Editing an antibody Fv against a Methanohalophilus N-acetyltransferase domain

The surface that the antibody covered was a largely acidic patch of helices and loops, dotted with hydrophobic side chains and bordered by strands. It belonged to an N-acetyltransferase domain-containing protein from Methanohalophilus. Every structure and every shift in binding described here came from computation, and none was checked by experiment.

Target sequence: MELVEILWTEGLDSFDEVYQVRKEVFIGEQDVPEELEIDEIDSIATHITLFDKNRPIATGRLFKKNDTYYIGRVCVLSNSRG

Starting Fv: VH: QVQLQQSGAELVKPGASVKLSCKASGYTLKDYAVNWVRQRPEQGLEWIGWIDAYYDVTQYNEKFKGKATLTTDTSSSTAYMQLSRLTSEDSAVYFCARIESRLAFGYWGQGTLVTVSA VL: DIVMTQSPATLSVTPGDRVSLSCRASQSVKKFLHWYQQKSHESPRLLIKYASELASGIPSRFSGSGSGSDFTLSINSVEPEDVGVYYCQNSYGKSYTFGAGTKLELK

Co-folded model of the target and the binder:
Amino acid sequence: MELVEILWTEGLDSFDEVYQVRKEVFIGEQDVPEELEIDEIDSIATHITLFDKNRPIATGRLFKKNDTYYIGRVCVLSNSRG
Amino acid sequence: QVQLQQSGAELVKPGASVKLSCKASGYTLKDYAVNWVRQRPEQGLEWIGWIDAYYDVTQYNEKFKGKATLTTDTSSSTAYMQLSRLTSEDSAVYFCARIESRLAFGYWGQGTLVTVSA
Amino acid sequence: DIVMTQSPATLSVTPGDRVSLSCRASQSVKKFLHWYQQKSHESPRLLIKYASELASGIPSRFSGSGSGSDFTLSINSVEPEDVGVYYCQNSYGKSYTFGAGTKLELK
């Protein structure tokens, strides 16, 4: 990786990239895992997406309930972990 | 097979409250939020809000804040909506719904008719 | 809130007609636009998800197109059982809004 770009978005603003990473992590699954599917939490969450050039390679989501932050849907492509 | 079974029709007086139920079967209630939708007589559909039982998080349409309260009981696989301080404007059919995929509502309960009569 | 505007309000058709129903959003919803059919005294039924994906069990005469703010539901050969009200719905925003509906009726 030459340079990793970081993008923070709200709700579904960059969801194509988020969904792409989630889908690629689960290549080979017989059933579509729940982690692949967009849910209502995604509509209110903040999303981080990491890019290798123009390719999204990792994602995670963050949302706040009261004074607690929840992090979830953390997905990292295996080819980009080196 | 996913099913959402709603409680029976309600006839209530103005100023009262009512608690509607939506029993989920064929899936685990914590895995999917329950959405609620209102349809007043001869009118369209209005989204009320959703509740996520895993995080115990709700999102409401601003129009229904203070009117609707969403809760769940995961041990009975049931979502609830309480409607408070009822007026004739609250007379409607109330549906519960769940996403299938793409945030689209693929599963709907049969609806509960609420009639507010003086 | 994102306002969904459907047209026409009522569409009178003959079986076999090709028809198109319009849905416009007050701002971009990307492809997070869904179509439902509601027959008299029934719950809504999902027809099209994500602008153009046919829902399970829906006949192929139904199709959806569009993205951003301008969407179309098409029926390439209307059948008598297609009578009902058709709603579009945005799920892009935090508040999921429906259009007012298009009533499809037979002449």

Residues were numbered sequentially along each chain, not by an antibody scheme. At the start, the heavy chain covered target Glu37 to Ile44 and reached Phe63, Lys65 and Tyr70, while the light chain lay over target Leu12, Asp13 and Asp16 and shared the stretch around Glu40. Each step was made on the baseline, the best design up to that point.

The first step was light-chain p.Phe32Trp, at a ring that rested on target Leu12 and Ile38. With it in place, predicted binding was about the same as for the baseline, which was kept. The larger ring held Leu12 but traded Ile38 for Phe15, apparently an even exchange.

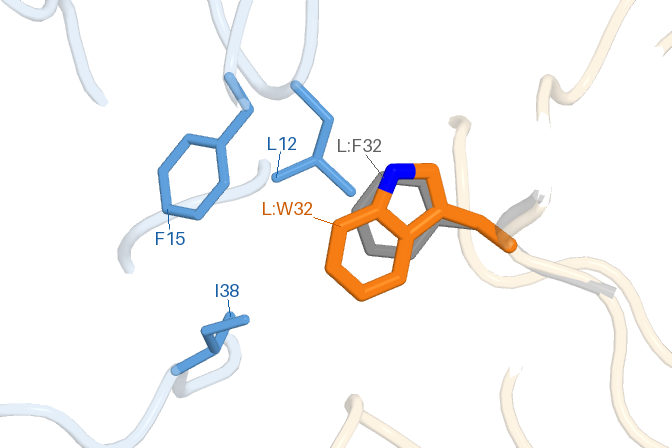
Light-chain p.Phe32Trp beside target Leu12, Phe15 and Ile38, with the old side chain gray, the new one orange and target residues blue. Here and below, any dashes link polar atoms that lie close in one sampled model; some don't hold up in repeat predictions, and the text doesn't count them.

Next came heavy-chain p.Asn35Asp, p.Arg102Asp and p.Leu103Met with light-chain p.Tyr50Arg. Asn35 had hydrogen-bonded to target Glu40, the Arg102 backbone to Glu37, and Tyr50 to Asp16, while Leu103 lay against Ile38, Asp39 and Glu40. After these edits the binder was predicted to bind more loosely, and they were dropped. Light-chain Arg50 formed a salt bridge with target Asp16, but the new aspartates sat near target Glu40 and Glu34, where repulsion may have outweighed that gain.

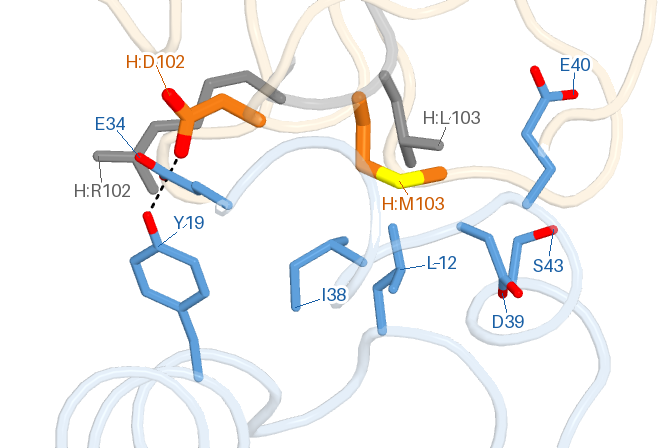
Heavy-chain p.Leu103Met and p.Arg102Asp amid target residues including Tyr19, Glu34, Ile38 and Glu40.

The following step combined heavy-chain p.Ala33Met, p.Trp50Arg and p.Tyr55Leu. Ala33 had touched target Glu40, Trp50 had covered Glu40, Ile41 and Ile44, and Tyr55 had lain on Ile41, Phe63 and Tyr70. The variant's modelled grip was looser than before, so the baseline stood. Leu55 kept its partners and Arg50 paired with target Glu40, but position 50 left both isoleucines and light-chain Tyr96 lost its contacts, either of which could have been costly.

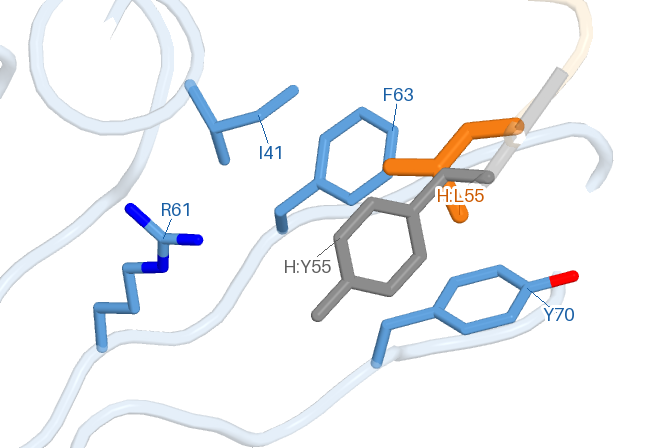
Heavy-chain p.Tyr55Leu beside target Ile41, Arg61, Phe63 and Tyr70.

Heavy-chain p.Trp50Arg was then tried alone, again removing the ring over target Glu40, Ile41 and Ile44. Checked in silico, it looked like a downgrade and was discarded. Arginine touched Glu40 and hydrogen-bonded to target Ser43 but again missed the isoleucines. Even beside an acid, a broad hydrophobic face seemed more useful here than positive charge.

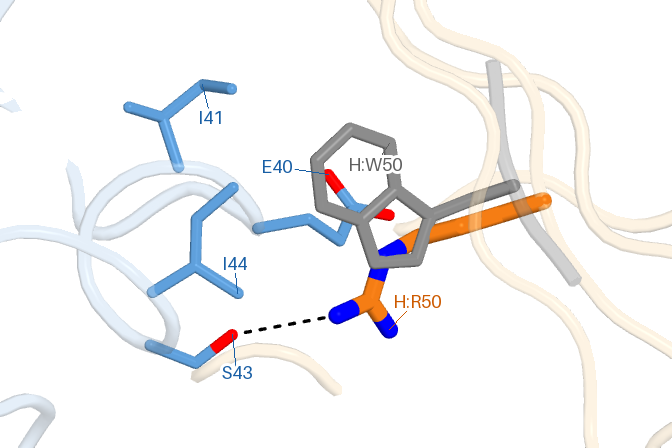
Heavy-chain p.Trp50Arg beside target Glu40, Ile41, Ser43 and Ile44.

Heavy-chain p.Ala33Val and p.Asn35Thr were joined by light-chain p.Tyr96Phe. All three old residues had met target Glu40, and Tyr96 also hydrogen-bonded to Ser43. In this variant the computed interaction was greatly weakened, and the baseline remained. The complex could not be modelled reliably, so no contacts could explain the loss, though disturbing several partners of Glu40 at once was a plausible cause.

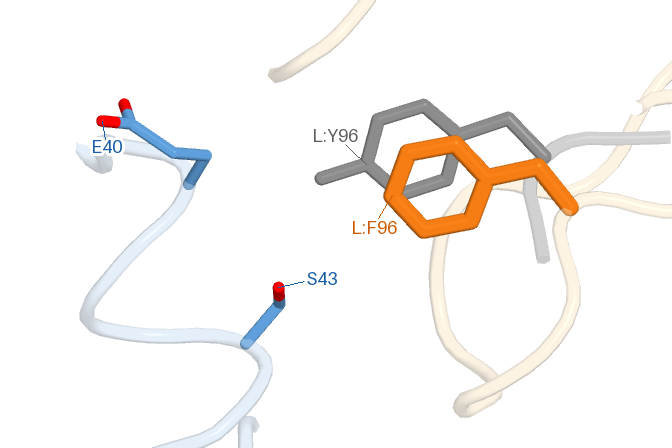
Light-chain p.Tyr96Phe beside target Glu40 and Ser43.

Another step brought heavy-chain p.Asp52Pro, p.Asp56Thr and p.Ser101Gly with light-chain p.Gly93Leu. Asp52 had touched target Ile41, Asp56 had held Lys65 by a salt bridge and a backbone hydrogen bond, Ser101 had met Glu37, and Gly93 had grazed Ser43. With these edits, predicted binding weakened, and none was kept. The new residues made only faint or unsteady contact, and losing the hold on target Lys65 probably contributed.

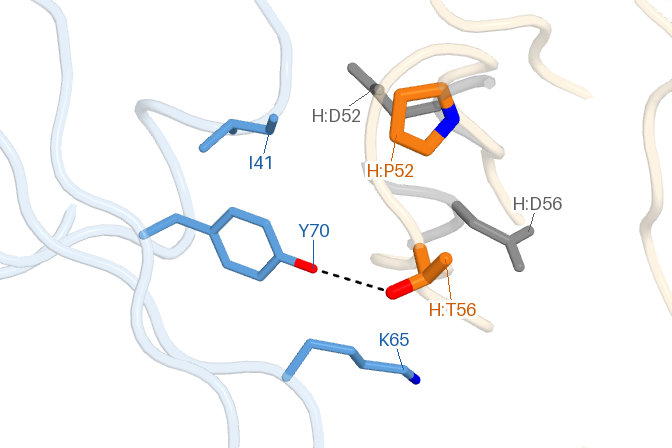
Heavy-chain p.Asp56Thr and p.Asp52Pro near target Ile41, Lys65 and Tyr70.

Heavy-chain p.Tyr32Phe, p.Tyr55Phe and p.Arg102Phe followed. Tyr32 had only brushed target Glu34, Tyr55 had lain on Ile41, Phe63 and Tyr70, and Arg102 had bonded to Glu37 through its backbone. With the edits in place, predicted binding was stronger, and this design became the baseline. Phe32 settled on target Glu35 and Leu36, Phe102 reached Phe15 and Tyr19, and Phe55 kept the tyrosine's contacts. Added nonpolar packing was the likely benefit, though no edit was isolated.

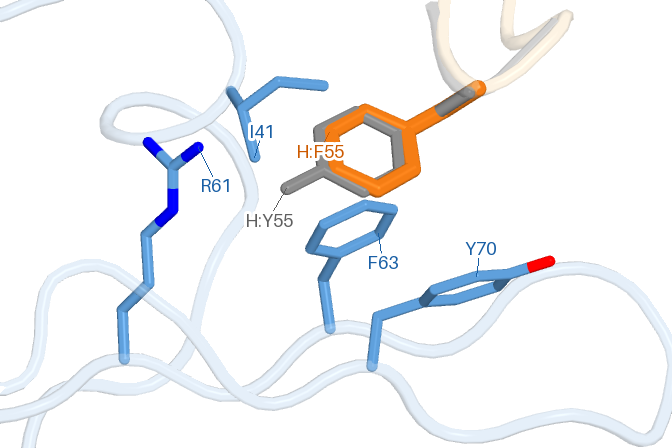
Heavy-chain p.Tyr55Phe beside target Ile41, Arg61, Phe63 and Tyr70.

Heavy-chain p.Phe55Tyr and p.Phe102Gly were then combined with light-chain p.Phe32Trp and p.Tyr92Gly. Phe55 had lain on target Ile41, Phe63 and Tyr70, Phe102 on Phe15 and Tyr19, and Phe32 on Leu12 and Phe15, while Tyr92 had touched Leu12 and bonded to Asp13. Afterwards the binder was expected to bind about as before, leaving the baseline unchanged. Tyr55 kept the same partners, both glycines largely withdrew from the target, and Trp32 added Ile38. Gains may have masked losses, but heavy-chain Phe102 did not appear indispensable.

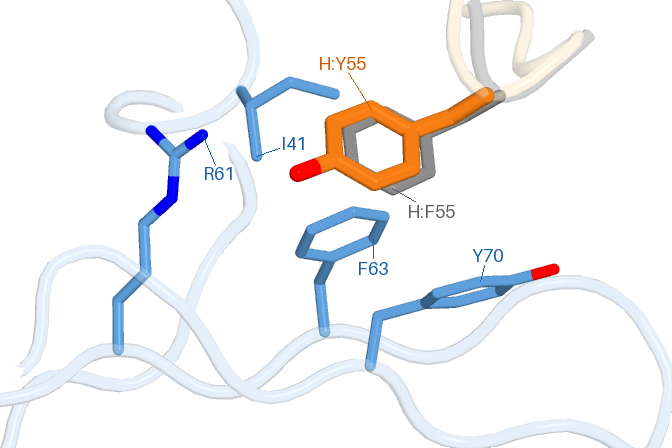
Heavy-chain p.Phe55Tyr beside target Ile41, Arg61, Phe63 and Tyr70.

Light-chain p.Tyr96Phe came next by itself, at the ring that touched target Glu40 and hydrogen-bonded to Ser43. Its modelled grip was no tighter or looser than before, and it was not adopted. Phenylalanine lay against both residues, so the hydroxyl seemed expendable. The earlier steep loss involving this edit therefore probably arose from the accompanying heavy-chain edits or from the combination.

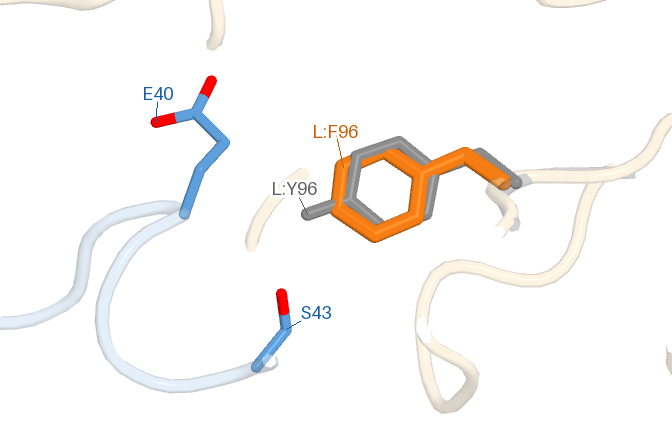
Light-chain p.Tyr96Phe with target Glu40 and Ser43.

Heavy-chain p.Val57Leu was then tried with light-chain p.Phe32Trp, p.Ser91Thr and p.Tyr92Lys. Val57 had touched target Lys65, Phe32 had covered Leu12 and Phe15, Ser91 had skimmed Leu12 and Ser43, and Tyr92 had met Leu12 and Asp13. In silico the set looked like an upgrade, and it became the baseline. Leu57 extended to target Ile41 and Phe63, Trp32 added Ile38, and Lys92 formed a salt bridge with Asp13 while still touching Leu12. Thr91 remained marginal. Fuller packing and matched charge probably helped, but the credit could not be divided.

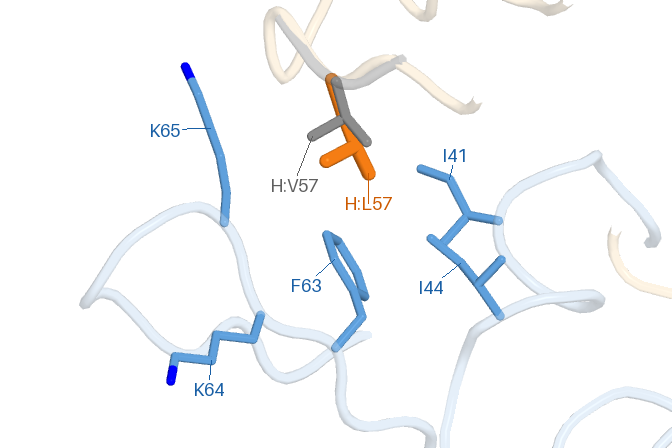
Heavy-chain p.Val57Leu beside target Ile41, Ile44, Phe63, Lys64 and Lys65.

Heavy-chain p.Asp31Glu lengthened a residue that just grazed target Leu36. The computed interaction was preserved, and the baseline stayed. Glutamate made equally little contact, as might be expected at the rim of an interface.

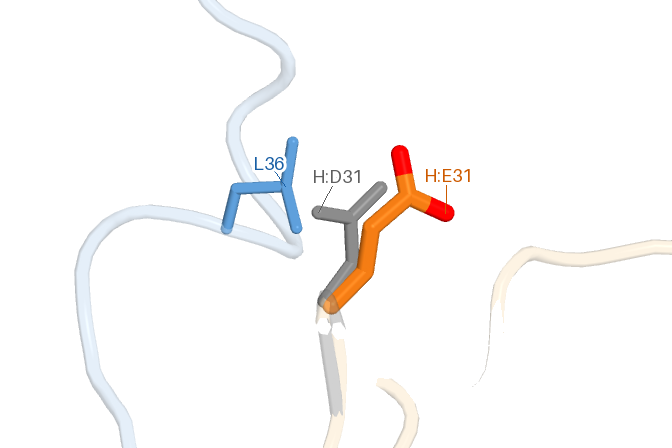
Heavy-chain p.Asp31Glu near target Leu36.

Heavy-chain p.Leu103Val shortened a side chain resting on target Ile38 and Asp39. With it, predicted binding weakened, and leucine was retained. Valine scarcely reached either residue, suggesting that this position needed length as well as hydrophobicity.

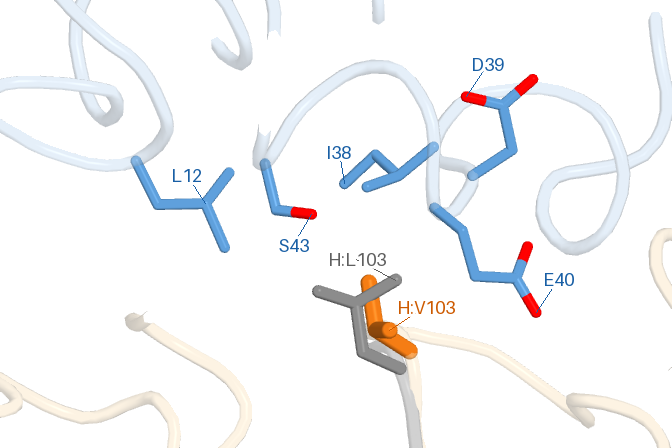
Heavy-chain p.Leu103Val amid target Leu12, Ile38, Asp39, Glu40 and Ser43.

Heavy-chain p.Phe32Trp enlarged the ring lying on target Glu35 and Leu36. With it in place, predicted binding was about the same as for the baseline, so it was set aside. Tryptophan found no stable contact, and the contacts did not explain why this cost nothing.

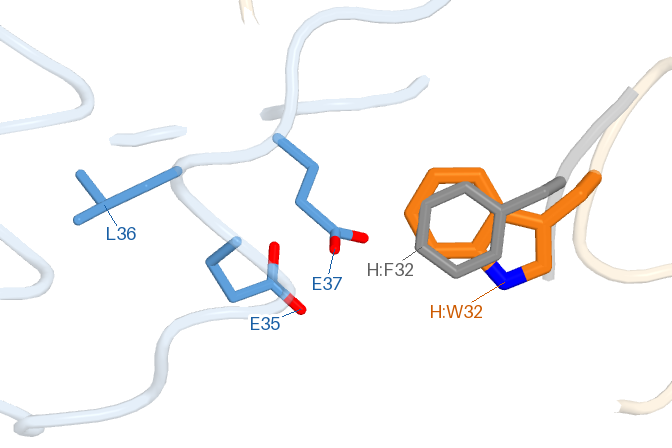
Heavy-chain p.Phe32Trp near target Glu35, Leu36 and Glu37.

The next step joined heavy-chain p.Ala33Gly, p.Asp52Pro and p.Asp56Ile with light-chain p.Tyr96Asp. Ala33 had touched target Glu40, Asp52 had lain on Ile41 near Asp39, Asp56 had held Lys65, and Tyr96 had met Glu40 and Ser43. After these edits the binder was predicted to bind far more loosely, and all were dropped. Ile56 only brushed target Lys65, and the others had no lasting contact. Losing the salt bridge while replacing a ring near target Glu40 with an acid probably hurt on both fronts.

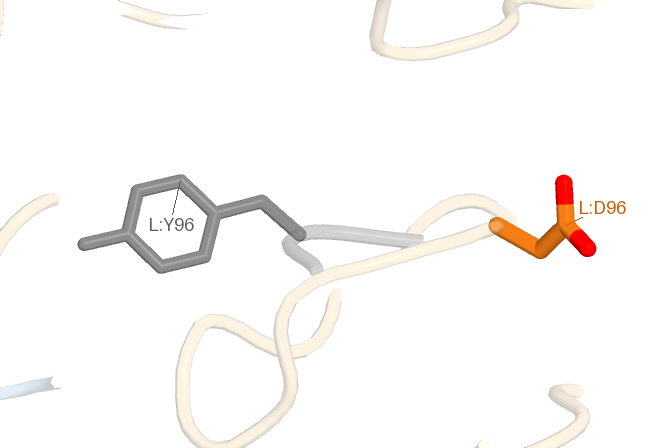
Light-chain p.Tyr96Asp with the old binder laid onto the new pose, where no target residue was close enough to be drawn.

Light-chain p.Lys94Thr changed a residue leaning on target Ile44. The variant's modelled grip was unchanged, and lysine stayed. Threonine touched Ile44 too, so the charge seemed unimportant. A salt bridge also appeared between heavy-chain Arg98 and target Glu35, without evident benefit.

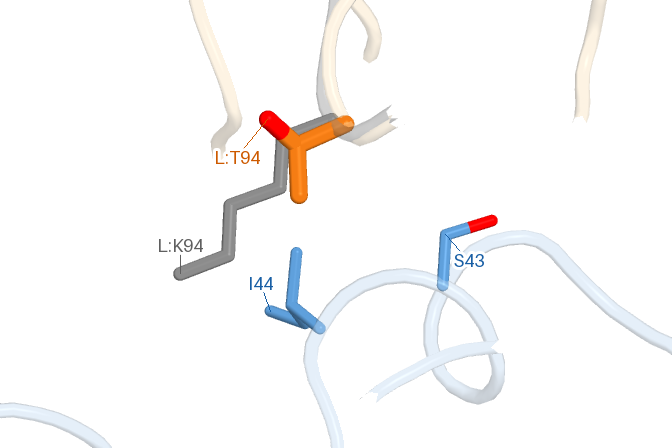
Light-chain p.Lys94Thr beside target Ser43 and Ile44.

Heavy-chain p.Ile99Arg replaced a side chain lying against target Glu40. Checked in silico, it looked like an upgrade and became the baseline. Arginine touched target Asp39 and Glu40, formed a salt bridge with Glu40, and hydrogen-bonded to the backbone of Glu35, Leu36 and Ile38. Its long, positive side chain likely suited this pocket of acids and backbone oxygens, which isoleucine could not bond to.

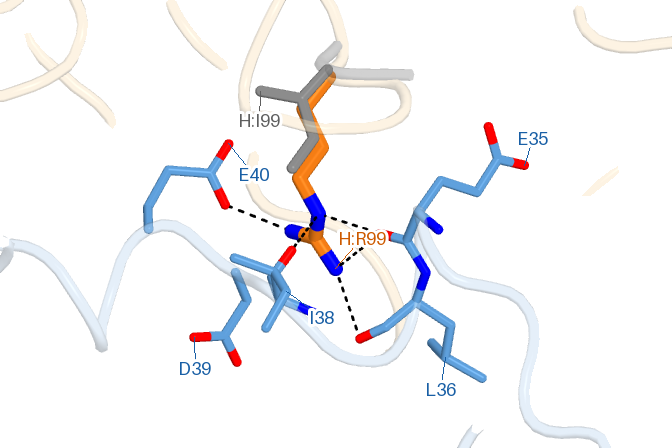
Heavy-chain p.Ile99Arg beside target Glu35, Leu36, Ile38, Asp39 and Glu40.

That design was the best overall, with a confidently modelled interface and far stronger predicted binding than the start. It carried heavy-chain p.Tyr32Phe, p.Tyr55Phe, p.Val57Leu, p.Ile99Arg and p.Arg102Phe, and light-chain p.Phe32Trp, p.Ser91Thr and p.Tyr92Lys.

Final Fv: VH: QVQLQQSGAELVKPGASVKLSCKASGYTLKDFAVNWVRQRPEQGLEWIGWIDAYFDLTQYNEKFKGKATLTTDTSSSTAYMQLSRLTSEDSAVYFCARRESFLAFGYWGQGTLVTVSA VL: DIVMTQSPATLSVTPGDRVSLSCRASQSVKKWLHWYQQKSHESPRLLIKYASELASGIPSRFSGSGSGSDFTLSINSVEPEDVGVYYCQNTKGKSYTFGAGTKLELK

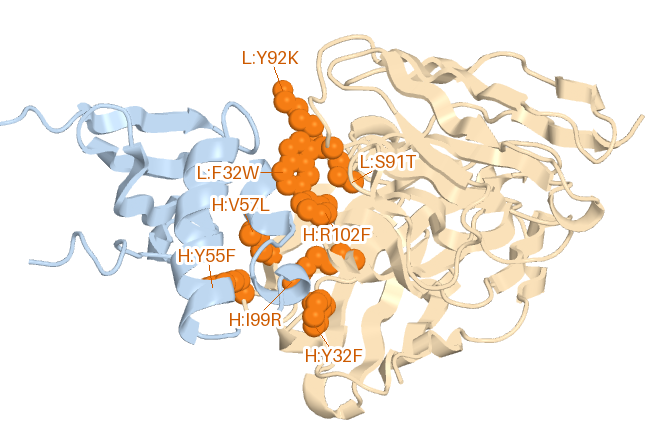
The whole final complex, with the target pale blue, the binder pale orange and side chains that differed from the start as orange spheres.

The predictions favored a binder built around target Glu40, with arginine at heavy-chain 99, tryptophan at heavy-chain 50 to cover the neighboring isoleucines, and leucine at heavy-chain 103. Heavy-chain Ala33 and Asn35 and an aromatic ring at light-chain 96 completed that core. On evidence from combined edits, they also favored hydrophobic side chains at heavy-chain 55 and 57 against target Ile41 and Phe63, and rings at heavy-chain 102 and light-chain 32 toward target Tyr19, Phe15 and Leu12. Opposite charges appeared to suit the edges, with heavy-chain Asp56 facing target Lys65 and light-chain Lys92 facing target Asp13. The predictions disfavored designs that placed new acids near target Glu40, gave up the Lys65 salt bridge, shortened heavy-chain Leu103, or traded the ring of heavy-chain Trp50 for a charge.